# Editing a minibinder against a bacterial guanylate cyclase domain-containing protein

The target is a bacterial guanylate cyclase domain-containing protein, and the sequence used here may be just one of its domains. The site considered spans helices, strands and loops, mixing hydrophobic and charged side chains.

Target sequence: MHTDDFKRKLTVAFSADAVGYSRLMGDDETATVKTLEEYKQVMSDLILGHGGRVVDSTGDNLLGEFASVVDAVKCAVAVQNALRERNDGLCEQRRMLFRIGINLGDVIEKEGRIYGDGVNIAARLESLADPGGICVSKTVIDQIETKLPFSYEYLGKKRVKKHRKNHSLLQGAF

Starting minibinder, 72 residues: QRRRYFDDGDEEEDELFDEFFAKLKAAIEKNKGKELTKEDLAEEFDPNNPALKFLYKYFDKVIPAKIKFKNQ

The predicted pose of the binder on its target:
Amino acid sequence: MHTDDFKRKLTVAFSADAVGYSRLMGDDETATVKTLEEYKQVMSDLILGHGGRVVDSTGDNLLGEFASVVDAVKCAVAVQNALRERNDGLCEQRRMLFRIGINLGDVIEKEGRIYGDGVNIAARLESLADPGGICVSKTVIDQIETKLPFSYEYLGKKRVKKHRKNHSLLQGAF
Amino acid sequence: QRRRYFDDGDEEEDELFDEFFAKLKAAIEKNKGKELTKEDLAEEFDPNNPALKFLYKYFDKVIPAKIKFKNQ
Repeated sequence: MHTDDFKRKLTVAFSADAVGYSRLMGDDETATVKTLEEYKQVMSDLILGHGGRVVDSTGDNLLGEFASVVDAVKCAVAVQNALRERNDGLCEQRRMLFRIGINLGDVIEKEGRIYGDGVNIAARLESLADPGGICVSKTVIDQIETKLPFSYEYLGKKRVKKHRKNHSLLQGAF
Repeated sequence: QRRRYFDDGDEEEDELFDEFFAKLKAAIEKNKGKELTKEDLAEEFDPNNPALKFLYKYFDKVIPAKIKFKNQ
């Protein structure tokens, strides 16, 4: 059937953009393009290494896709750590920080690209992330909260603490 | 850069989605440290605003969290 190119699926969208890209380009276009290409390569390698794929890497944006929420979140943390190390080698004015948004949701896949609310939410979540930070949707939190030892700052509804102190100490150690 | 993630070309739907998310972002910033409810966000819309459909469809799915990197 010719509809093989149109697939509806549940997937993890990983969306990243550079903070202040227009300013960086205005200050030094050649250096900015060079840093952008380097950092996008670092991100692409880490995405592949964590079982994801790069869907689109146009301009100062990068869109990745993962089948596993845990893999996507681990990847985002690894990316931000790797970019921080590279930025530490640059003067403050040249540092390129990325914001990352992650969402688990329904998409339509066509010709290797993904579309729909699942991607759009991820793209908007990056605008809520701090520079060099990661913002995730509730659908992502629901999958990882008991599996990964990260701390979360909830931006809307405050999470009610129901854990015993021993469990809370283990979760808060990271 | 906007709408490159919607493939059906529905410009009005994309604009309504952007309006919803902008209001959500602003409400989160106003309510830092406080619980943001669906009703609180609904008060930011004209009752006849078609973007309200996204509130009822997405609010419980998109409440975001930031992942903390430092062991602080």

Nothing here is measured: every structure and outcome is a computer prediction. Each candidate is made from the running best and compared with it, and all edits are to the binder.

## The binder's strand and the residues around it

The first candidate changes Phe17 to Thr in the first helix and Ala65 to Val in the strand, and it is a poorer predicted binder than the start. One edit removes an aromatic ring and the other adds a branched side chain. Neither design can be placed reliably on the target, so no contacts explain the difference.

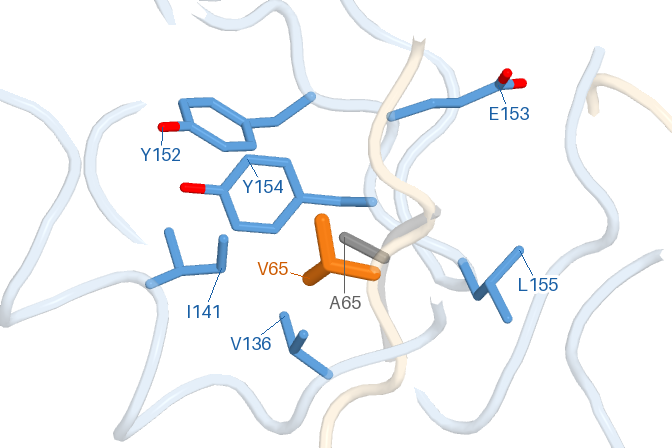
Ala65 to Val, with the old side chain gray, the new one orange, and target residues including Val136, Ile141 and Tyr154 blue. Each close-up shows one of several predicted models, with close polar atoms joined by dashes; the description keeps to bonds found in a majority of the models.

Pairing Leu36 to Val, in a loop, with Ala65 to Ser is expected to enhance affinity. The binder now takes up a definite position. Val36 forms a backbone hydrogen bond with target Leu155, while Ser65 forms one with target Val136 and rests against Ile141 and Tyr154. Such bonds need no particular side chain, so the edits may act by helping the chain fit, though neither can be credited alone. Both enter the running best.

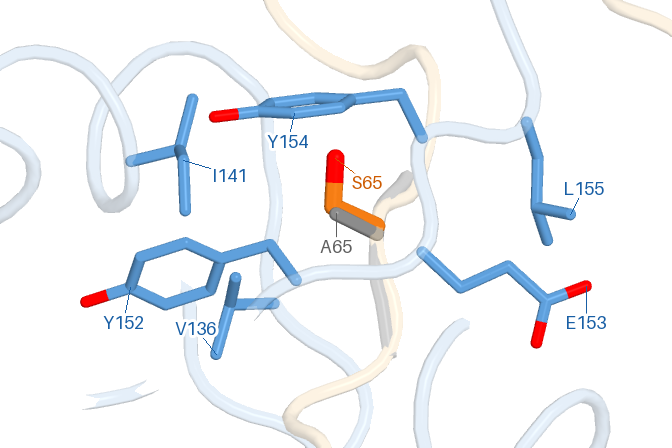
Ala65 to Ser beside target Val136, Ile141 and Tyr154.

Changing Lys66 to Phe, next along the strand, gives a poorer predicted binder. The lysine forms a salt bridge with target Asp130, lies against Glu153 and Leu155, and pairs its backbone with Glu153. With phenylalanine, the binder's placement becomes uncertain, probably because an uncharged ring suits these acidic neighbors badly. Lys66 stays.

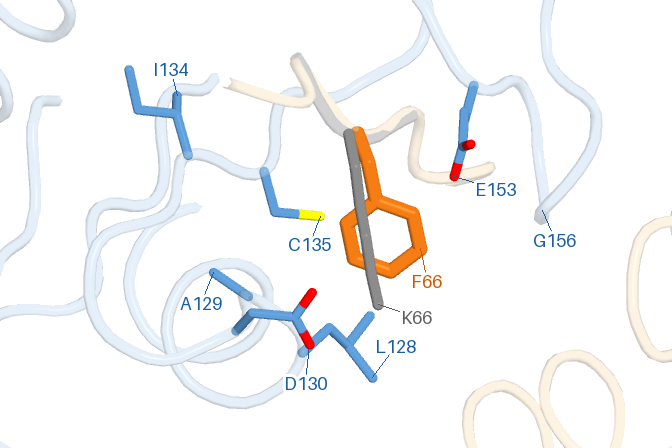
Lys66 to Phe near target Leu128, Asp130 and Glu153.

Phe17 to Met together with Lys66 to Arg leaves predicted affinity about the same. Arginine keeps the lysine's contacts, adding a salt bridge to target Glu153 and a hydrogen bond to the Leu128 backbone. Residue 17 trades target Ile121 for Asn120 and Arg124, and several contacts change elsewhere. A gain at one position may offset a loss at the other, but this pair cannot establish that. Neither edit is kept.

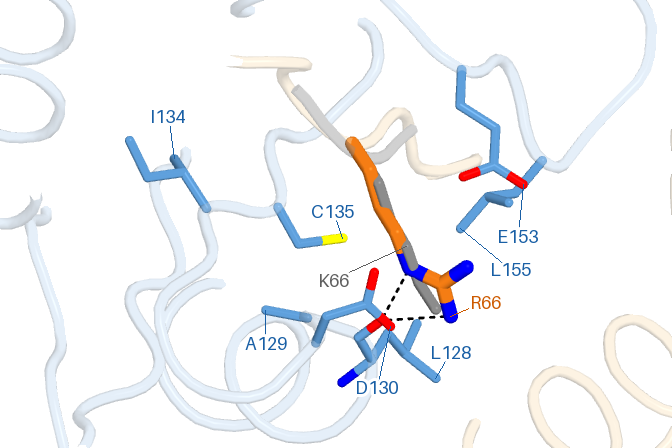
Lys66 to Arg with target Leu128, Asp130 and Glu153.

A candidate combining Phe17 to Asp, Ile28 to Ala, Lys66 to Glu and Ile67 to Lys is a far poorer predicted binder, with no dependable placement. In the running best, Phe17 and Ile28 of the first helix touch target Ile121 and Leu155 respectively, and Ile67 of the strand sits against target Ile134, Val136, Phe150 and Tyr152. The edits shrink or charge these hydrophobic side chains and put an acid where Lys66 meets target Asp130. Any of them could contribute, and all are discarded.

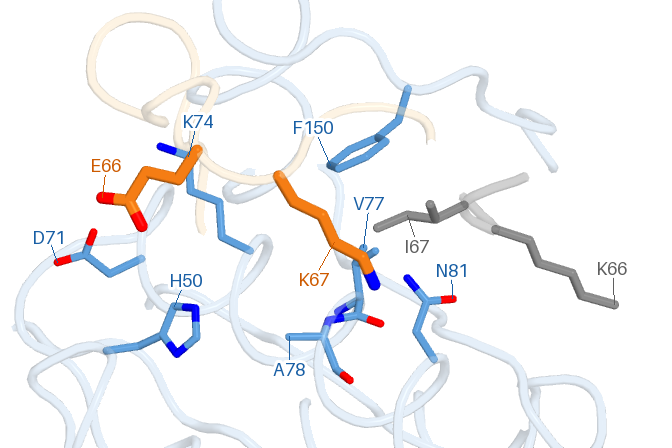
Ile67 to Lys and Lys66 to Glu, laid onto the earlier design's pose, with target Val77, Asn81 and Phe150.

Asp7 to Gly, in the N-terminal loop, combined with Ser65 to Ala is expected to reduce affinity. Asp7 has no lasting contact, and Gly7 only grazes target Gly116 and Asn120. Ala65 keeps the serine's contacts, although binder Ile63 loses target Leu155. These small differences leave the cause unclear, and the running best stands.

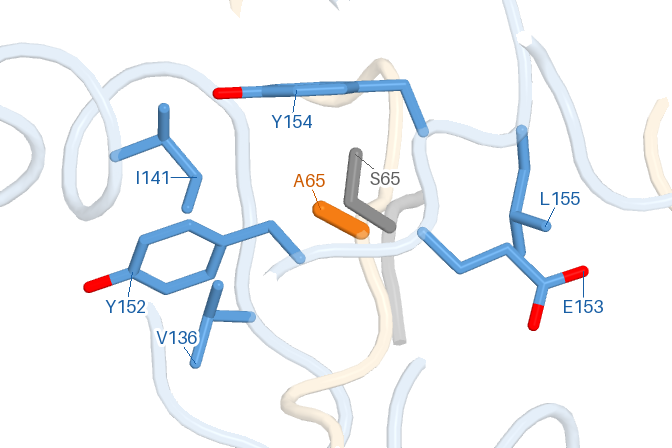
Ser65 to Ala next to target Val136, Ile141 and Tyr154.

## The binder's end loops and third helix

Phe6 to Tyr, Asp7 to Gly, Phe59 to Trp and Phe69 to Leu together make a better predicted binder. Positions 6, 7 and 59 start without persistent contacts. Now Tyr6 pairs its backbone with target Gly116, Gly7 brushes Gly116 and Asn120, and Trp59 in the third helix reaches target Gly156. In the C-terminal loop, Leu69 keeps the phenylalanine's contacts with target Val77 and Gln80 but gives up Ile134.

The whole binder also shifts, bringing its Lys25, Glu35 and Thr37 to target Ser127, Tyr154 and Lys157 respectively, while its Ile63 leaves Leu155. The credit belongs to the set, and all four edits are carried forward.

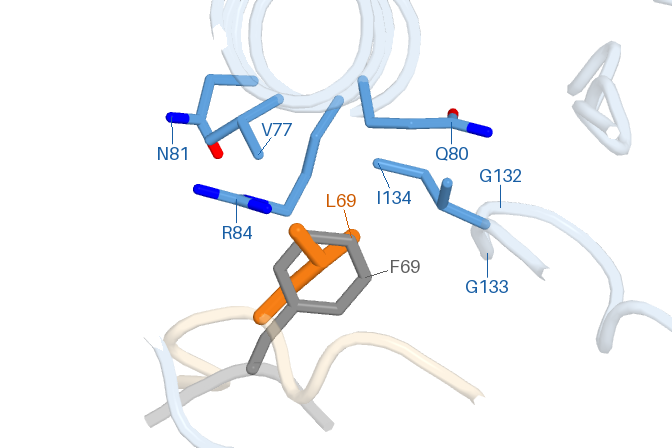
Phe69 to Leu among target Val77, Gln80 and Ile134.

In the third helix, Lys61 to Met is expected to reduce affinity. The lysine's backbone hydrogen-bonds to both Lys138 and Thr139 of the target. Methionine still touches Thr139 but keeps only the bond to Lys138, which suggests that a side-chain edit can cost affinity by disturbing the main chain. Lys61 is retained.

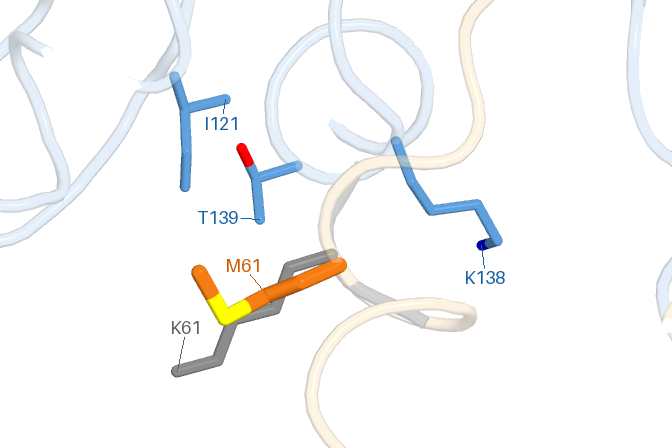
Lys61 to Met with target Ile121, Lys138 and Thr139.

Arg3 to Met, Lys38 to Thr, Lys61 to Ser and Ser65 to Met yield a far poorer predicted binder, whose position on the target is unresolved. In the running best, Arg3 hydrogen-bonds to target Ser15 and Asn61 and forms a salt bridge with Glu126, whereas Lys38 in the second helix has no regular partner. Losing that arginine, disturbing position 61 or crowding position 65 could each matter. None of the edits is adopted.

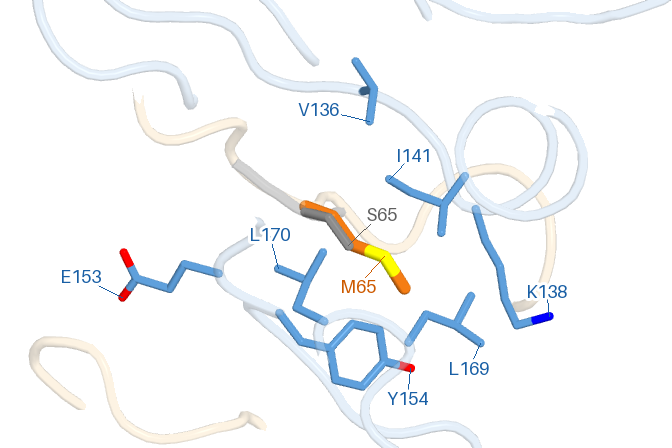
Ser65 to Met near target Val136, Ile141 and Tyr154.

## The margins of the interface

Asn31 to Met, in the first helix, produces a poorer predicted binder and is dropped. Neither residue holds a contact with the target, so the effect appears indirect. Binder Glu35 loses its packing against target Tyr154, as does Lys66 against Glu153, although binder Pro64 gains target Cys135.

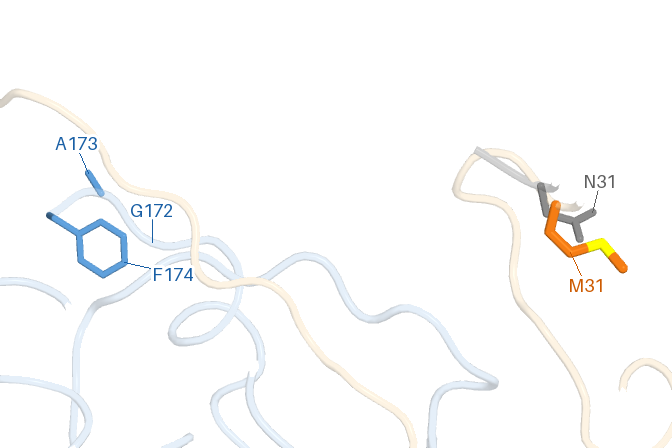
Asn31 to Met with target Gly172, Ala173 and Phe174.

Glu44 to Lys, a charge reversal in the second helix, is expected to reduce affinity sharply. Neither side chain engages the target consistently. Binder Phe21 gains target Leu128 and binder Lys66 stops packing against Glu153, which hardly explains so large a loss. The reversal might upset the binder's own charge balance. Glu44 remains.

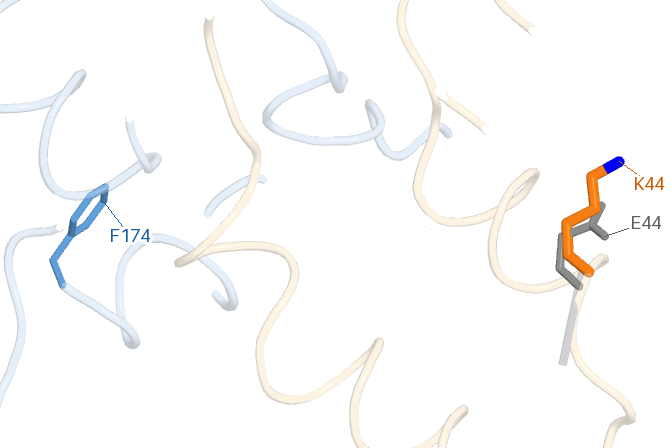
Glu44 to Lys with target Phe174.

With Gly7 to Ser, the candidate is a poorer predicted binder. The glycine's faint contact with target Asn120 disappears, leaving only Gly116, and binder Lys25 and Glu35 lose their contacts with target Ser127 and Tyr154. Glycine, which stays, may allow a loop shape that helps seat the rest of the binder.

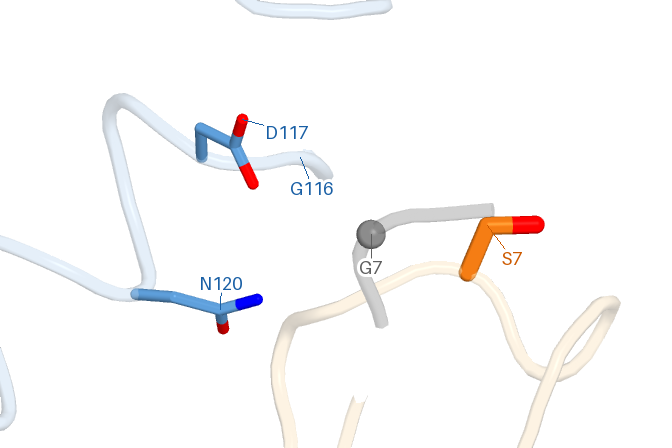
Gly7 to Ser beside target Gly116, Asp117 and Asn120.

At the N-terminus, Gln1 to Met makes little difference to predicted affinity. Glutamine only skims target Asp60 and methionine finds no stable partner, so little seems at stake here. The running best is unchanged.

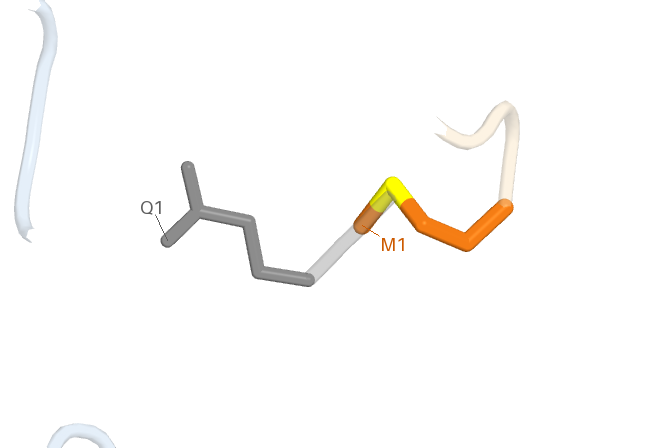
Gln1 to Met, with the old binder laid onto the new pose and no target residue near enough to draw.

## Around target Asp130 and the helix bearing Ile121

Lys66 to Arg, now on its own, is expected to enhance affinity. Lysine forms a salt bridge only with target Asp130, whereas arginine bridges to both Asp130 and Glu153 and hydrogen-bonds to the Leu128 backbone. Its broad guanidinium group can serve several partners at once, a likely reason for the gain. Binder Phe21 and Leu24 also pick up target Ile121 and Leu128, and Arg66 joins the running best. The earlier neutral result may reflect the accompanying Met17 or the different background.

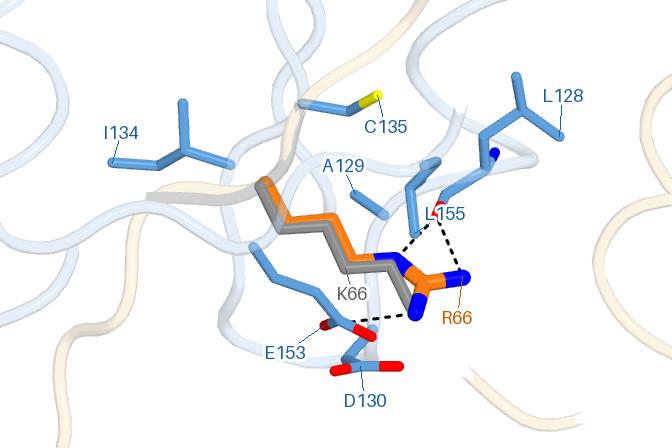
Lys66 to Arg among target Leu128, Asp130, Glu153 and Leu155.

Combining Gln1 to Asn, Arg2 to Glu, Phe21 to Glu and Lys25 to Asn gives a far poorer predicted binder that has no reliable placement. In the running best, Gln1 has no lasting partner, but Arg2 forms a salt bridge with target Glu126. From the first helix, Phe21 covers target Ile121 and Arg124, and Lys25 meets Ser127 and Leu128. An acid facing Glu126 and another replacing a hydrophobic ring are plausible causes, though neither is tested alone. The set is rejected.

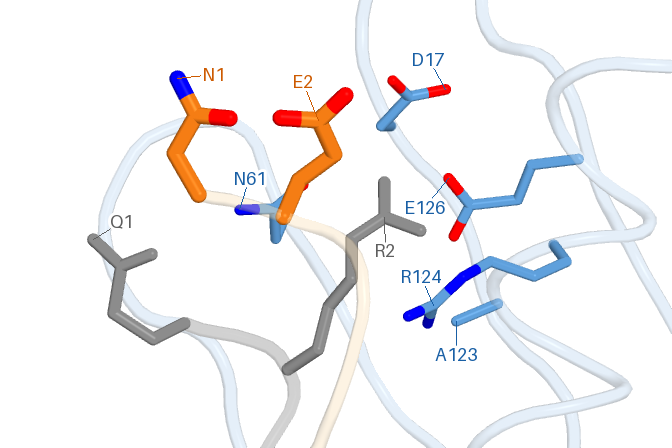
Arg2 to Glu and Gln1 to Asn, laid onto the earlier design's pose, with target Ala123, Arg124 and Glu126.

Asp14 to Asn, Phe17 to Met, Ser65 to Ala and Arg66 to Lys are together expected to reduce affinity greatly. Lys66 gives up the arginine's salt bridge to target Glu153 and its bond to Leu128, and Met17 lacks the phenylalanine's contact with target Ile121. Asn14, in the first helix, gains only glancing contact with target Asn120 and Arg124, while Ala65 keeps the serine's contacts and adds Ile141. Conservative edits may thus add up to a large loss, and none is kept.

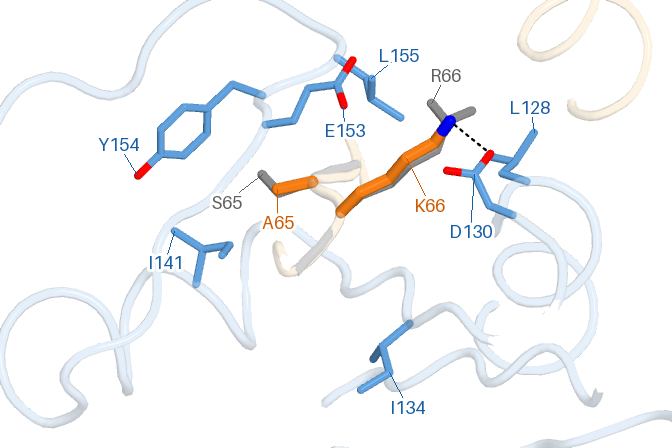
Arg66 to Lys and Ser65 to Ala with target Asp130, Ile141, Glu153 and Tyr154.

Val62 to Ile, in the third helix, makes a better predicted binder and is kept. Both side chains lie against target Ile121, so no new partner explains the gain. Isoleucine's extra carbon may fill the space beside that hydrophobic residue more snugly.

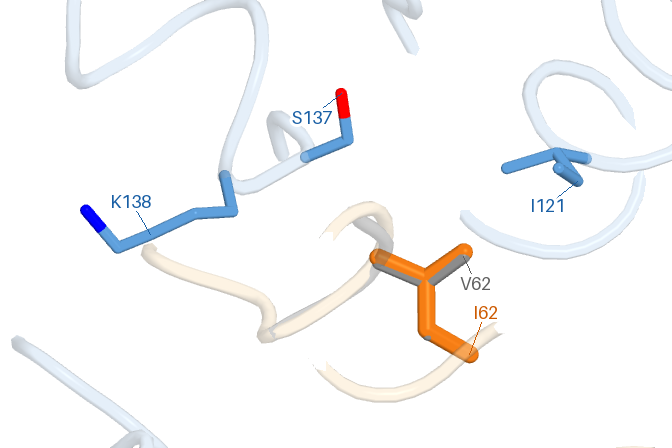
Val62 to Ile beside target Ile121, Ser137 and Lys138.

## The whole interface

The best design overall is a far better predicted binder than the start, and its interface is modelled with confidence. It carries Phe6 to Tyr, Asp7 to Gly, Leu36 to Val, Phe59 to Trp, Val62 to Ile, Ala65 to Ser, Lys66 to Arg and Phe69 to Leu.

Final sequence: QRRRYYGDGDEEEDELFDEFFAKLKAAIEKNKGKEVTKEDLAEEFDPNNPALKFLYKYWDKIIPSRIKLKNQ

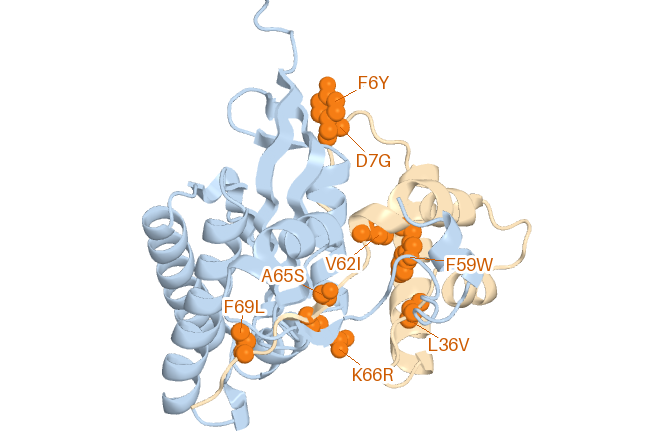
The final complex, with the target pale blue, the binder pale orange, and side chains that differ from the start as orange spheres.

The predictions favor a binder that pairs its backbone with the target through residues 61 and 63 to 68, supported by Val36. Along this stretch they favor lysine over methionine at 61, isoleucine at 62 against target Ile121, and arginine at 66 between target Asp130 and Glu153. A small serine at 65 and a hydrophobic side chain at 67 also appear suitable, though that evidence comes from combined edits, as it does for Trp59 and Leu69.

On the binder's first helix, the favored design presents hydrophobic Phe17, Phe21, Leu24 and Ile28 to the surface formed by target Ile121, Arg124, Leu128 and Leu155, while binder Asp18 forms a salt bridge with Arg124. The predictions disfavor an aromatic ring at 66 and combinations that put charges at hydrophobic contact positions. They also prefer Gly7, Asn31 and Glu44 to their single replacements, so a position with little target contact should not be assumed free to change.